# Editing a nanobody against a thioesterase-like protein

The target is a fluoroacetyl-CoA-specific thioesterase-like domain-containing protein from Actinomycetes.

Target sequence: MTAPTTGTDLTALIGTTATVTHTVTAAEAASNWGNGLDVLATPVLLWLGEITAMKVLENDLPEGSMTLGLTHDSAHLAPTPVGETVTLTATLTAVEGSKLQFDVEGRDGQAVVLRGTHGRALVDRARFTARLAARPTS

Starting nanobody, numbered sequentially rather than by an antibody scheme: EVQLVESGGGLVQAGGSLRLSCAASGSVPFFYLMGWYRQAPGKQRVVVASIDVFGKTDYSNSVKGRFTISRDNAKNTVYLQMNSLKPEDTAVYYCWLLKMFLTLYWGQGTQVTVSS

Modelled complex:
Amino acid sequence: MTAPTTGTDLTALIGTTATVTHTVTAAEAASNWGNGLDVLATPVLLWLGEITAMKVLENDLPEGSMTLGLTHDSAHLAPTPVGETVTLTATLTAVEGSKLQFDVEGRDGQAVVLRGTHGRALVDRARFTARLAARPTS
Amino acid sequence: EVQLVESGGGLVQAGGSLRLSCAASGSVPFFYLMGWYRQAPGKQRVVVASIDVFGKTDYSNSVKGRFTISRDNAKNTVYLQMNSLKPEDTAVYYCWLLKMFLTLYWGQGTQVTVSS
């Protein structure tokens, strides 16, 4: 029996890396967040980083679990125009109980565009969604 | 904002099948998880099934083997194929979507009634 609350020892996966390649769409442009620029919006880049971190453990999470984003400590270092491609890389660097830490880096064809760390929590998927369903708040 | 519209509910005899659809519109690309809840009269909403951004599914024990959740990414639509329906499956079925920042959206619901 192993943490994190299941039979899977995620500490053995420290160092595991995943990559996501993504072509920037018009719907993802910063102009849709009110700044008038046809470059990839910071919130979308952060979301891509989260998806990439989720992918690191996609096939290794205990049955019935998922991860949720907790923290971001990173910088959006350069713009990427709509139509160009970013590549996100995430590496699991630490496991402490249910908390998971990742290094995240994004690049386009010109530069490093995202660099930093990202924290996630391992949770029981059914229990988490059931608690949300039971809470009638907006 | 995300809007969710369910369809496909109705009246069906026990042992029958229904396919529910949930079309998502708005700021959908930033989701983590979509799924279905149901609420029977006088009872709390309970989880039925979910599917994550990678297509990994999860089911409650009461529907495992009978229901199948799937997603069409191009249409931003999630489906619930419900086979071998039982009177106990009678409920309003709600589609839901979990977005960044733990924001939960749900639809208006669609009624499923299974007669014995």

All structures and binding outcomes here are computer predictions, not measurements.

## CDR1 and CDR3

Is Y32->E, in the binder's CDR1, an upgrade over the starting design?

Result: Yes, it is a predicted upgrade, and the variant becomes the incumbent, the design to beat.

The tyrosine lies against target W47, E50, I51 and M54 and hydrogen-bonds to E50. Glutamate gives this up and puts its negative charge near that of E50, while binder M100 gains contact with target H72. These contacts do not readily explain the gain.

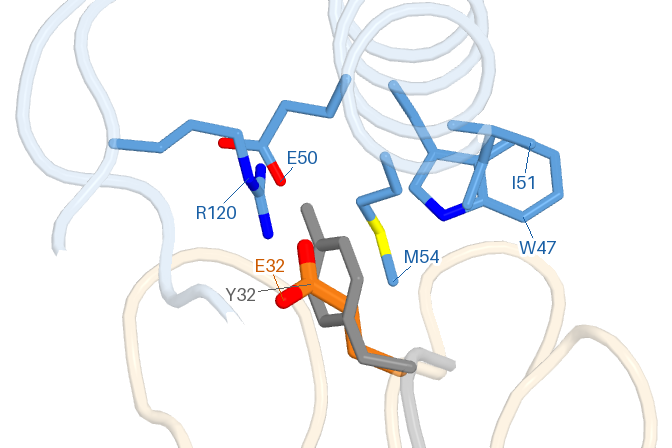
Y32->E near target W47, E50, I51, M54 and R120, with the old side chain gray, the new one orange and target residues blue. Here and below, any dashes link polar atoms that lie close in one sampled model; some don't hold up in repeat predictions, and the text doesn't count them.

What is the verdict on L98->R, in CDR3?

Result: Highly detrimental to predicted binding.

The leucine rests against target F128, and with arginine the complex cannot be placed reliably. A long, charged side chain is probably a poor partner for this greasy spot.

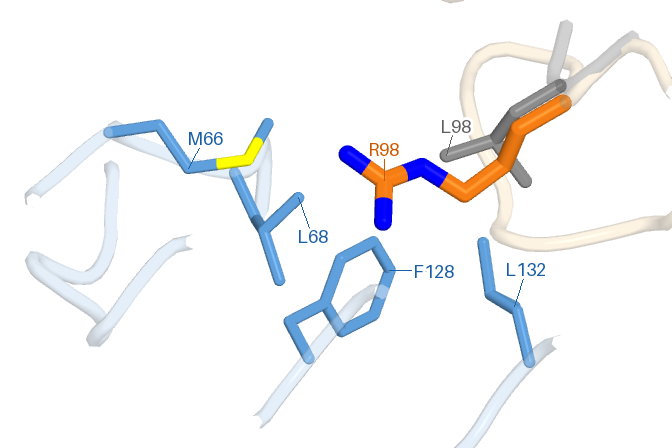
L98->R laid onto the incumbent's pose, with target M66, L68, F128 and L132.

What is the expected effect of the CDR3 pair W96->L/M100->L?

Result: It is expected to diminish binding sharply.

W96 covers target T129 and L132, while M100 reaches L46, W47, E50 and H72. The variant has no dependable binding pose. Leucine is hydrophobic too, but may lack the breadth of tryptophan or the reach of methionine; either loss could be responsible.

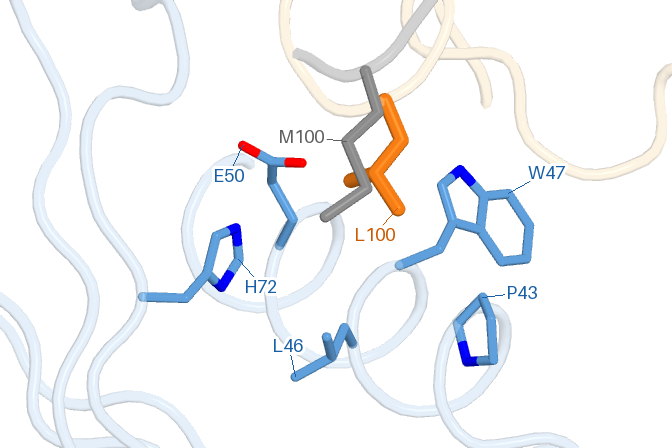
M100->L with target P43, L46, W47, E50 and H72.

## CDR2 around target R125

Is the variant with I51->K in the binder's CDR2 going to bind worse?

Result: Yes, it is predicted to bind worse.

Both side chains only graze target R125, so the contacts say little. A positive charge near arginine may be unwelcome, or the isoleucine may help support the binder's own loop.

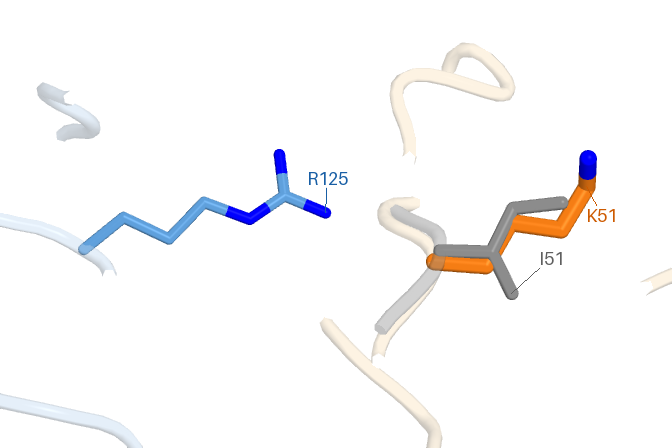
Binder I51->K with target R125.

Is its neighbor D52->K an upgrade over the incumbent?

Result: No, it is a steep predicted downgrade.

The aspartate forms a salt bridge with target R125, and the lysine variant finds no convincing fit. Lysine is both longer and oppositely charged, so crowding and repulsion are each plausible causes.

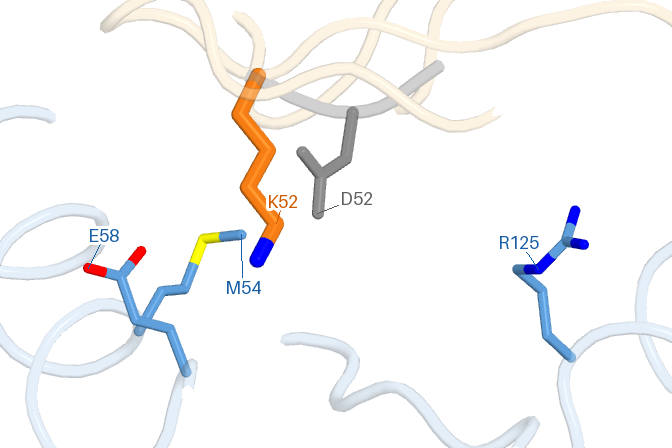
D52->K with target M54, E58 and R125.

What is the verdict on S50->G/F54->V, both in CDR2?

Result: Strongly detrimental, by prediction.

Binder S50 hydrogen-bonds to target R125 through both backbone and side chain, and binder F54 spreads over target I51, M54, K55 and E58. The variant's placement is uncertain. Glycine removes a hydroxyl and valine removes much hydrophobic surface, but their effects cannot be separated.

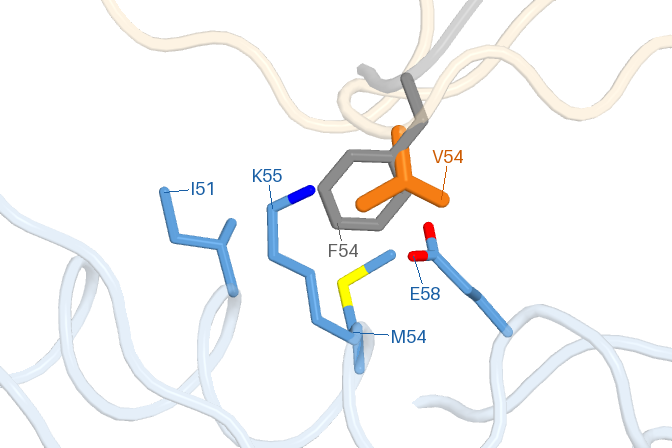
F54->V with target I51, M54, K55 and E58.

## CDR3 and the edges of the interface

What effect should we expect from L98->D?

Result: It is expected to weaken binding greatly.

As with arginine, no trustworthy pose emerges once the leucine against target F128 is gone. Since both signs of charge fare badly, the likely requirement is a nonpolar side chain.

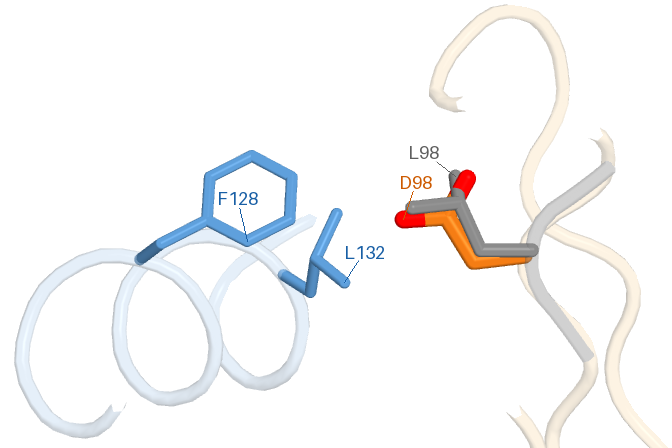
L98->D laid onto the incumbent's pose, with target F128 and L132.

Will D58->V/M100->L, spanning CDR2 and CDR3, bind worse?

Result: Yes, the prediction is weaker binding.

Valine still touches target R125, though without the aspartate's complementary charge. L100 keeps target W47 and E50 but falls short of L46 and H72. Either edit could carry the cost. A pose survives here with L100, which hints that W96->L contributed to the earlier, larger drop.

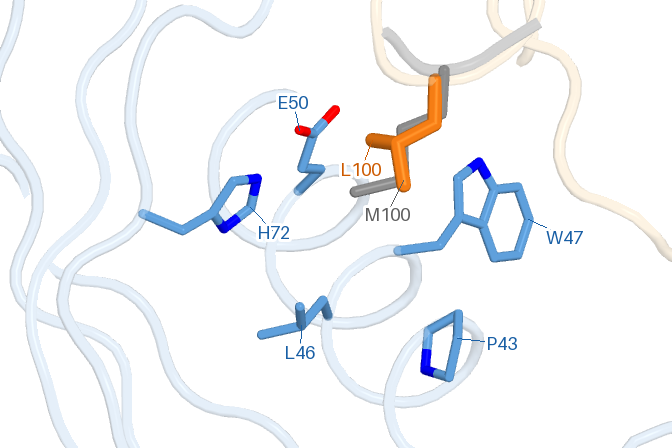
M100->L with target P43, L46, W47, E50 and H72.

Is P29->L, in CDR1, an upgrade?

Result: No, it is a predicted sideways move, and the incumbent stays.

Proline just brushes target W47; leucine also brushes A27, E28 and W33. Elsewhere, the backbone of binder F30 gains a hydrogen bond to target W47, binder E32 meets target M54, and binder K64 pairs with target E63. Meanwhile, target R125 loses its salt bridge to D52 and its bonds to the backbones of S50 and K56. Gains and losses may simply cancel.

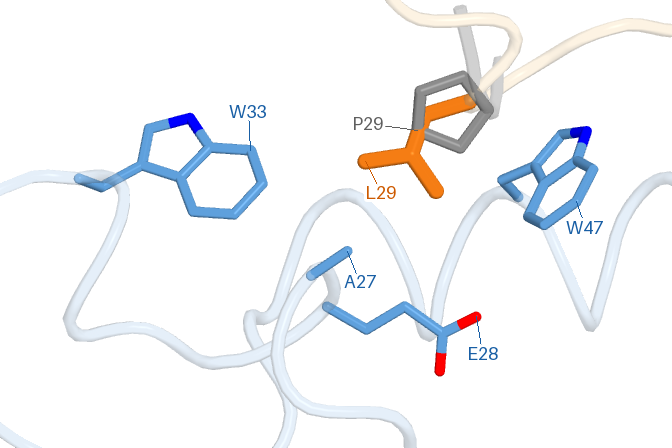
P29->L with target A27, E28, W33 and W47.

## Along the target helix bearing W47 and M54

What is the verdict on F54->L, in CDR2?

Result: Highly beneficial to predicted binding, and this variant is the new incumbent.

Leucine keeps the phenylalanine's contacts with target M54, K55 and E58 but lets go of I51. Binder M100 also loses target L46 and H72. Lost contacts do not explain a gain, though a smaller, nonaromatic side chain may sit more comfortably against this helix.

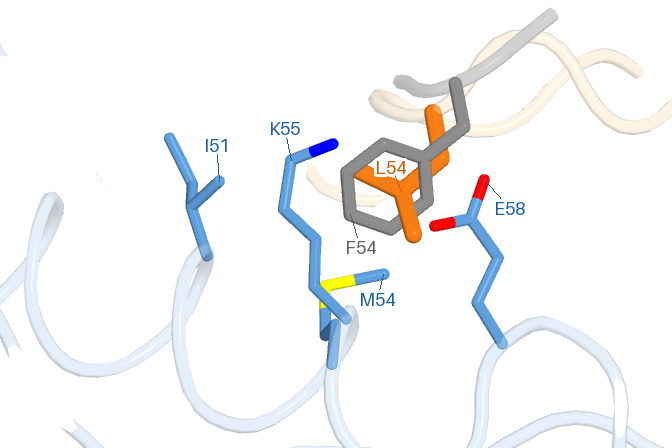
F54->L with target I51, M54, K55 and E58.

What is the expected effect of F31->L/L54->W, in CDR1 and CDR2?

Result: It is expected to diminish binding.

F31 only skims target W47, whereas L31 hydrogen-bonds to it through the backbone. W54 leaves target M54, reaches V20 and I51, and bonds to the I51 backbone. However, binder E32 loses a salt bridge that it makes with target R120 in the incumbent, and framework Y37 loses its hold on target L132 and A133. The bulky ring may shift the whole binder, although F31->L could share the blame.

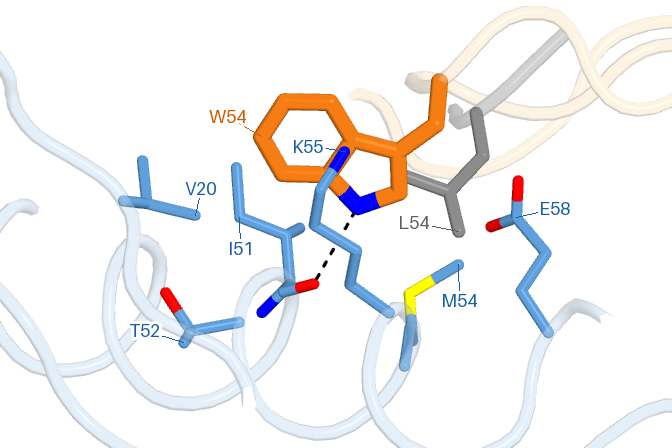
L54->W with target V20, I51, M54, K55 and E58.

Is the CDR1 variant V28->I/F30->M going to bind worse?

Result: No, it is predicted to bind better, and it takes over as incumbent.

Position 28 keeps target E28 and trades A27 for W33. M30 releases W33 but retains the ring's other partners, P43, V44 and W47. Binder E32 gains a hydrogen bond to the backbone of target G69, and M100 recovers L46 and H72. The pair may let CDR1 settle more snugly, but neither edit can be credited alone.

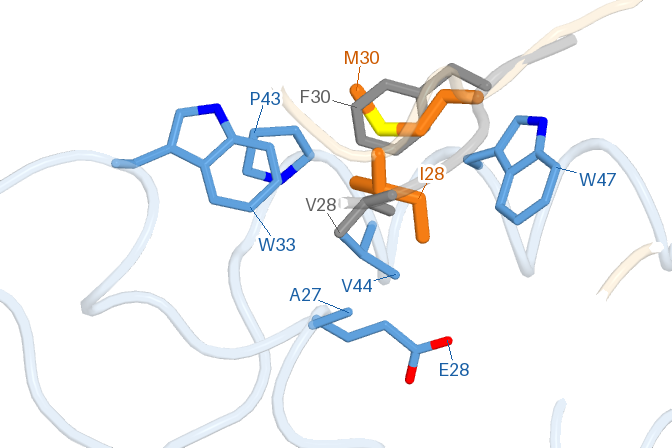
V28->I/F30->M with target A27, E28, W33, P43, V44 and W47.

Is M30->F/E32->Y, which restores two starting residues, an upgrade?

Result: No, it is a major predicted downgrade.

F30 regains target W33, while binder I28 loses target E28. Y32 lies against target M54, M66 and L68 and hydrogen-bonds to R120 and the T67 backbone. Gone are the glutamate's salt bridge to R120 and its bond to G69. Those polar links may outweigh the repulsion from target E50, though F30 could also be costly.

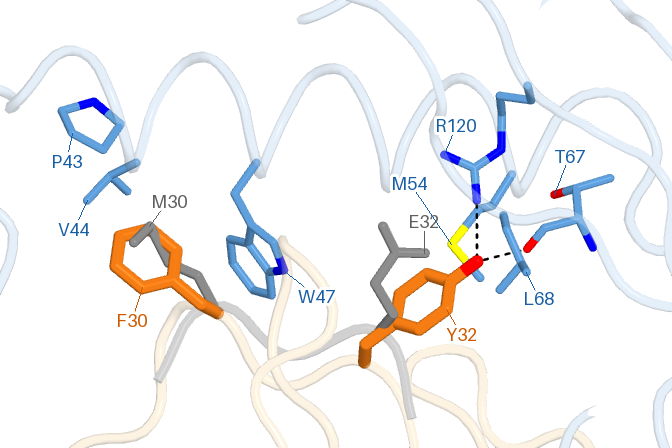
M30->F/E32->Y with target V44, W47, M54, T67, L68 and R120.

## CDR2 and the loops beside it

What is the verdict on D52->W?

Result: Severely detrimental to predicted binding.

In this incumbent, D52 has only glancing contact with target M54 and R125. Tryptophan reaches target M54, L61, M66 and T67, but binder S50 and K56 lose their hydrogen bonds to R125, even as binder D58 gains a salt bridge to it. Taken with the lysine variant, this suggests that large side chains crowd the site.

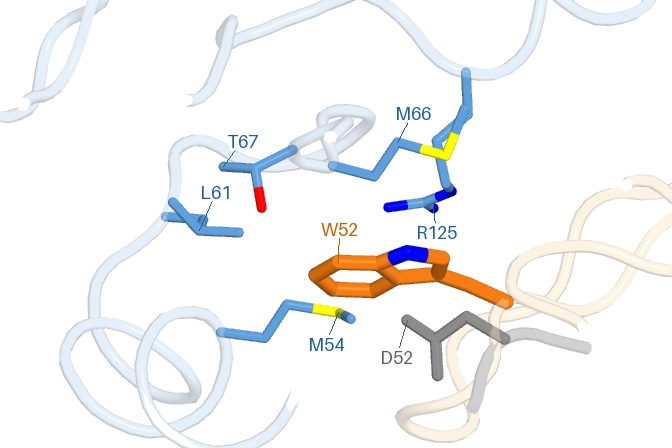
D52->W with target M54, L61, M66, T67 and R125.

What should we expect from S50->Y?

Result: Binding is expected to fall substantially.

Tyrosine touches target T129 but forfeits both of the serine's hydrogen bonds to target R125. Farther away, binder M30 loses target V44, and Y37 loses L132 and its bond to A133. The ring probably wedges the surfaces apart where a small hydroxyl group fits.

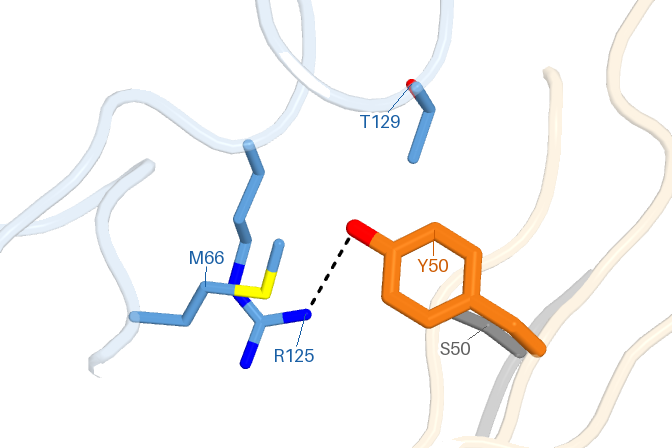
S50->Y with target M66, R125 and T129.

Will M100->R, in CDR3, bind worse?

Result: Yes, modelled binding is worse.

Arginine keeps target W47 and forms a salt bridge with E50, but gives up L46 and H72. Binder E32 also loses its bond to target G69. The new charge pair apparently cannot repay the lost fit of a flexible, nonpolar methionine.

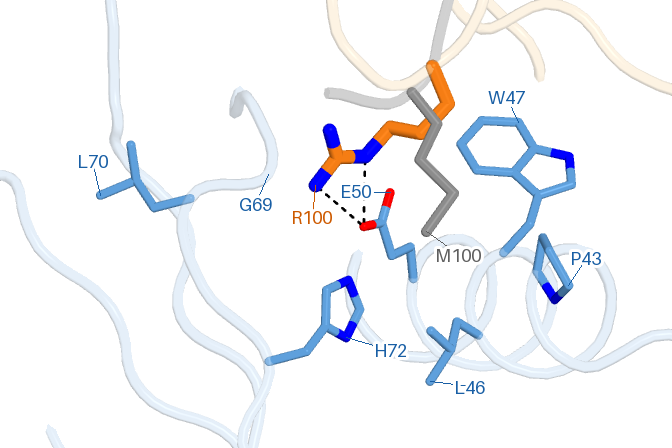
M100->R with target L46, W47, E50, G69 and H72.

Is the CDR2 pair L54->F/T57->D an upgrade?

Result: No, it is a predicted downgrade.

Phenylalanine meets the same target residues as leucine, M54, K55 and E58, and position 57 stays on the fringe of target R125. Binder D52 regains its salt bridge to R125, while E32 loses its bond to G69. The outcome agrees with the earlier preference for leucine, though T57->D may contribute.

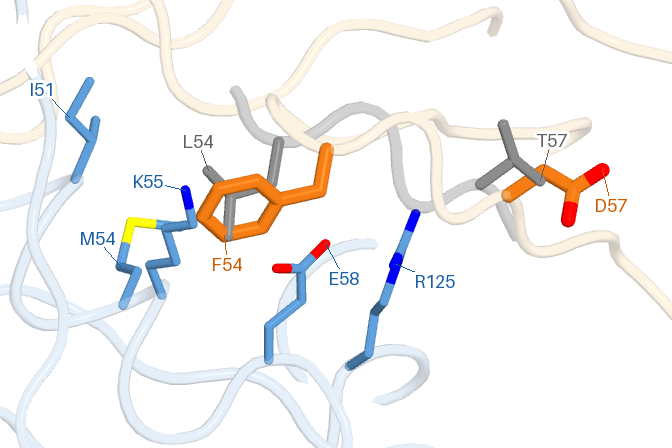
L54->F/T57->D with target I51, M54, K55, E58 and R125.

What is the verdict on M30->F/L54->F, in CDR1 and CDR2?

Result: Very detrimental, according to the prediction.

F30 adds target W33 and a backbone hydrogen bond to W47, and F54 keeps the leucine's partners. D52 again pairs with target R125, but binder E32 loses its bond to G69 and binder V53 loses target M54. Both variants that restore F30 drop steeply, which suggests that methionine fits better, although neither isolates the edit.

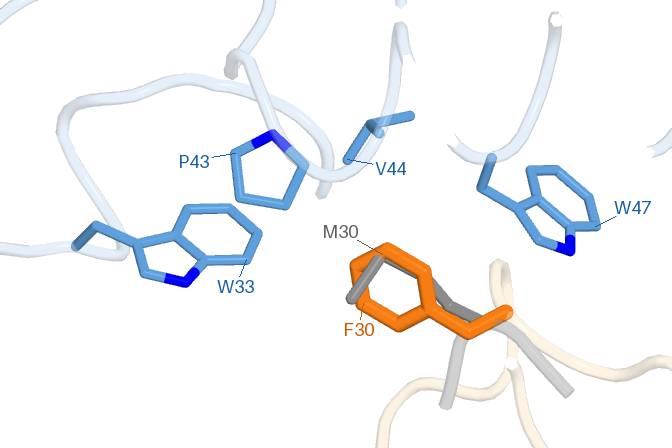
M30->F with target W33, P43, V44 and W47.

## What this target wants

The best design overall carries V28->I/F30->M/Y32->E/F54->L. It is predicted to bind far better than the starting nanobody, and its interface is modelled with confidence.

Final sequence: EVQLVESGGGLVQAGGSLRLSCAASGSIPMFELMGWYRQAPGKQRVVVASIDVLGKTDYSNSVKGRFTISRDNAKNTVYLQMNSLKPEDTAVYYCWLLKMFLTLYWGQGTQVTVSS

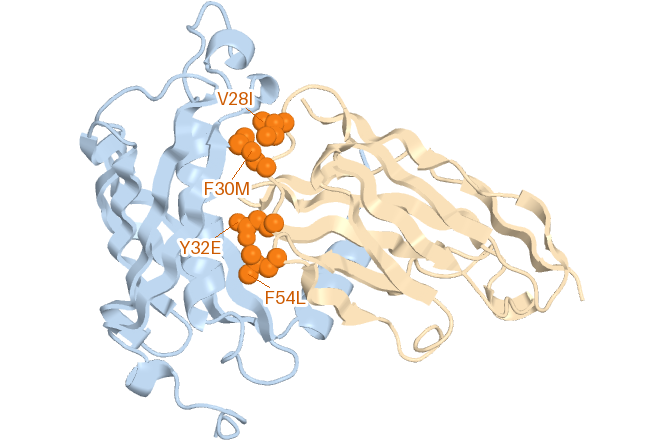
The whole final complex, with the target pale blue, the binder pale orange and side chains that differ from the start as orange spheres.

Along the target helix from P43 to K55, the predictions favor nonaromatic hydrophobic side chains: leucine at binder position 54, methionine at 100, and methionine at 30 together with isoleucine at 28. At binder position 32 they favor glutamate, which in the final model links to target R120 and G69 despite the nearby E50.

Around target R125, they favor a small hydrogen-bonding serine at binder position 50, with I51 and D52 retained. Against target F128 and L132, they favor keeping nonpolar L98 and probably W96. Framework Y37 and R45 also hydrogen-bond to the backbone of target A133, though neither is tested by an edit.

The predictions disfavor charge at binder positions 98 and 100, lysine at 51, bulk at 50 and 52, and aromatic rings at 32, 54 and probably 30. Extra contacts or a new salt bridge do not ensure better predicted binding, especially when they come at the expense of the fit elsewhere.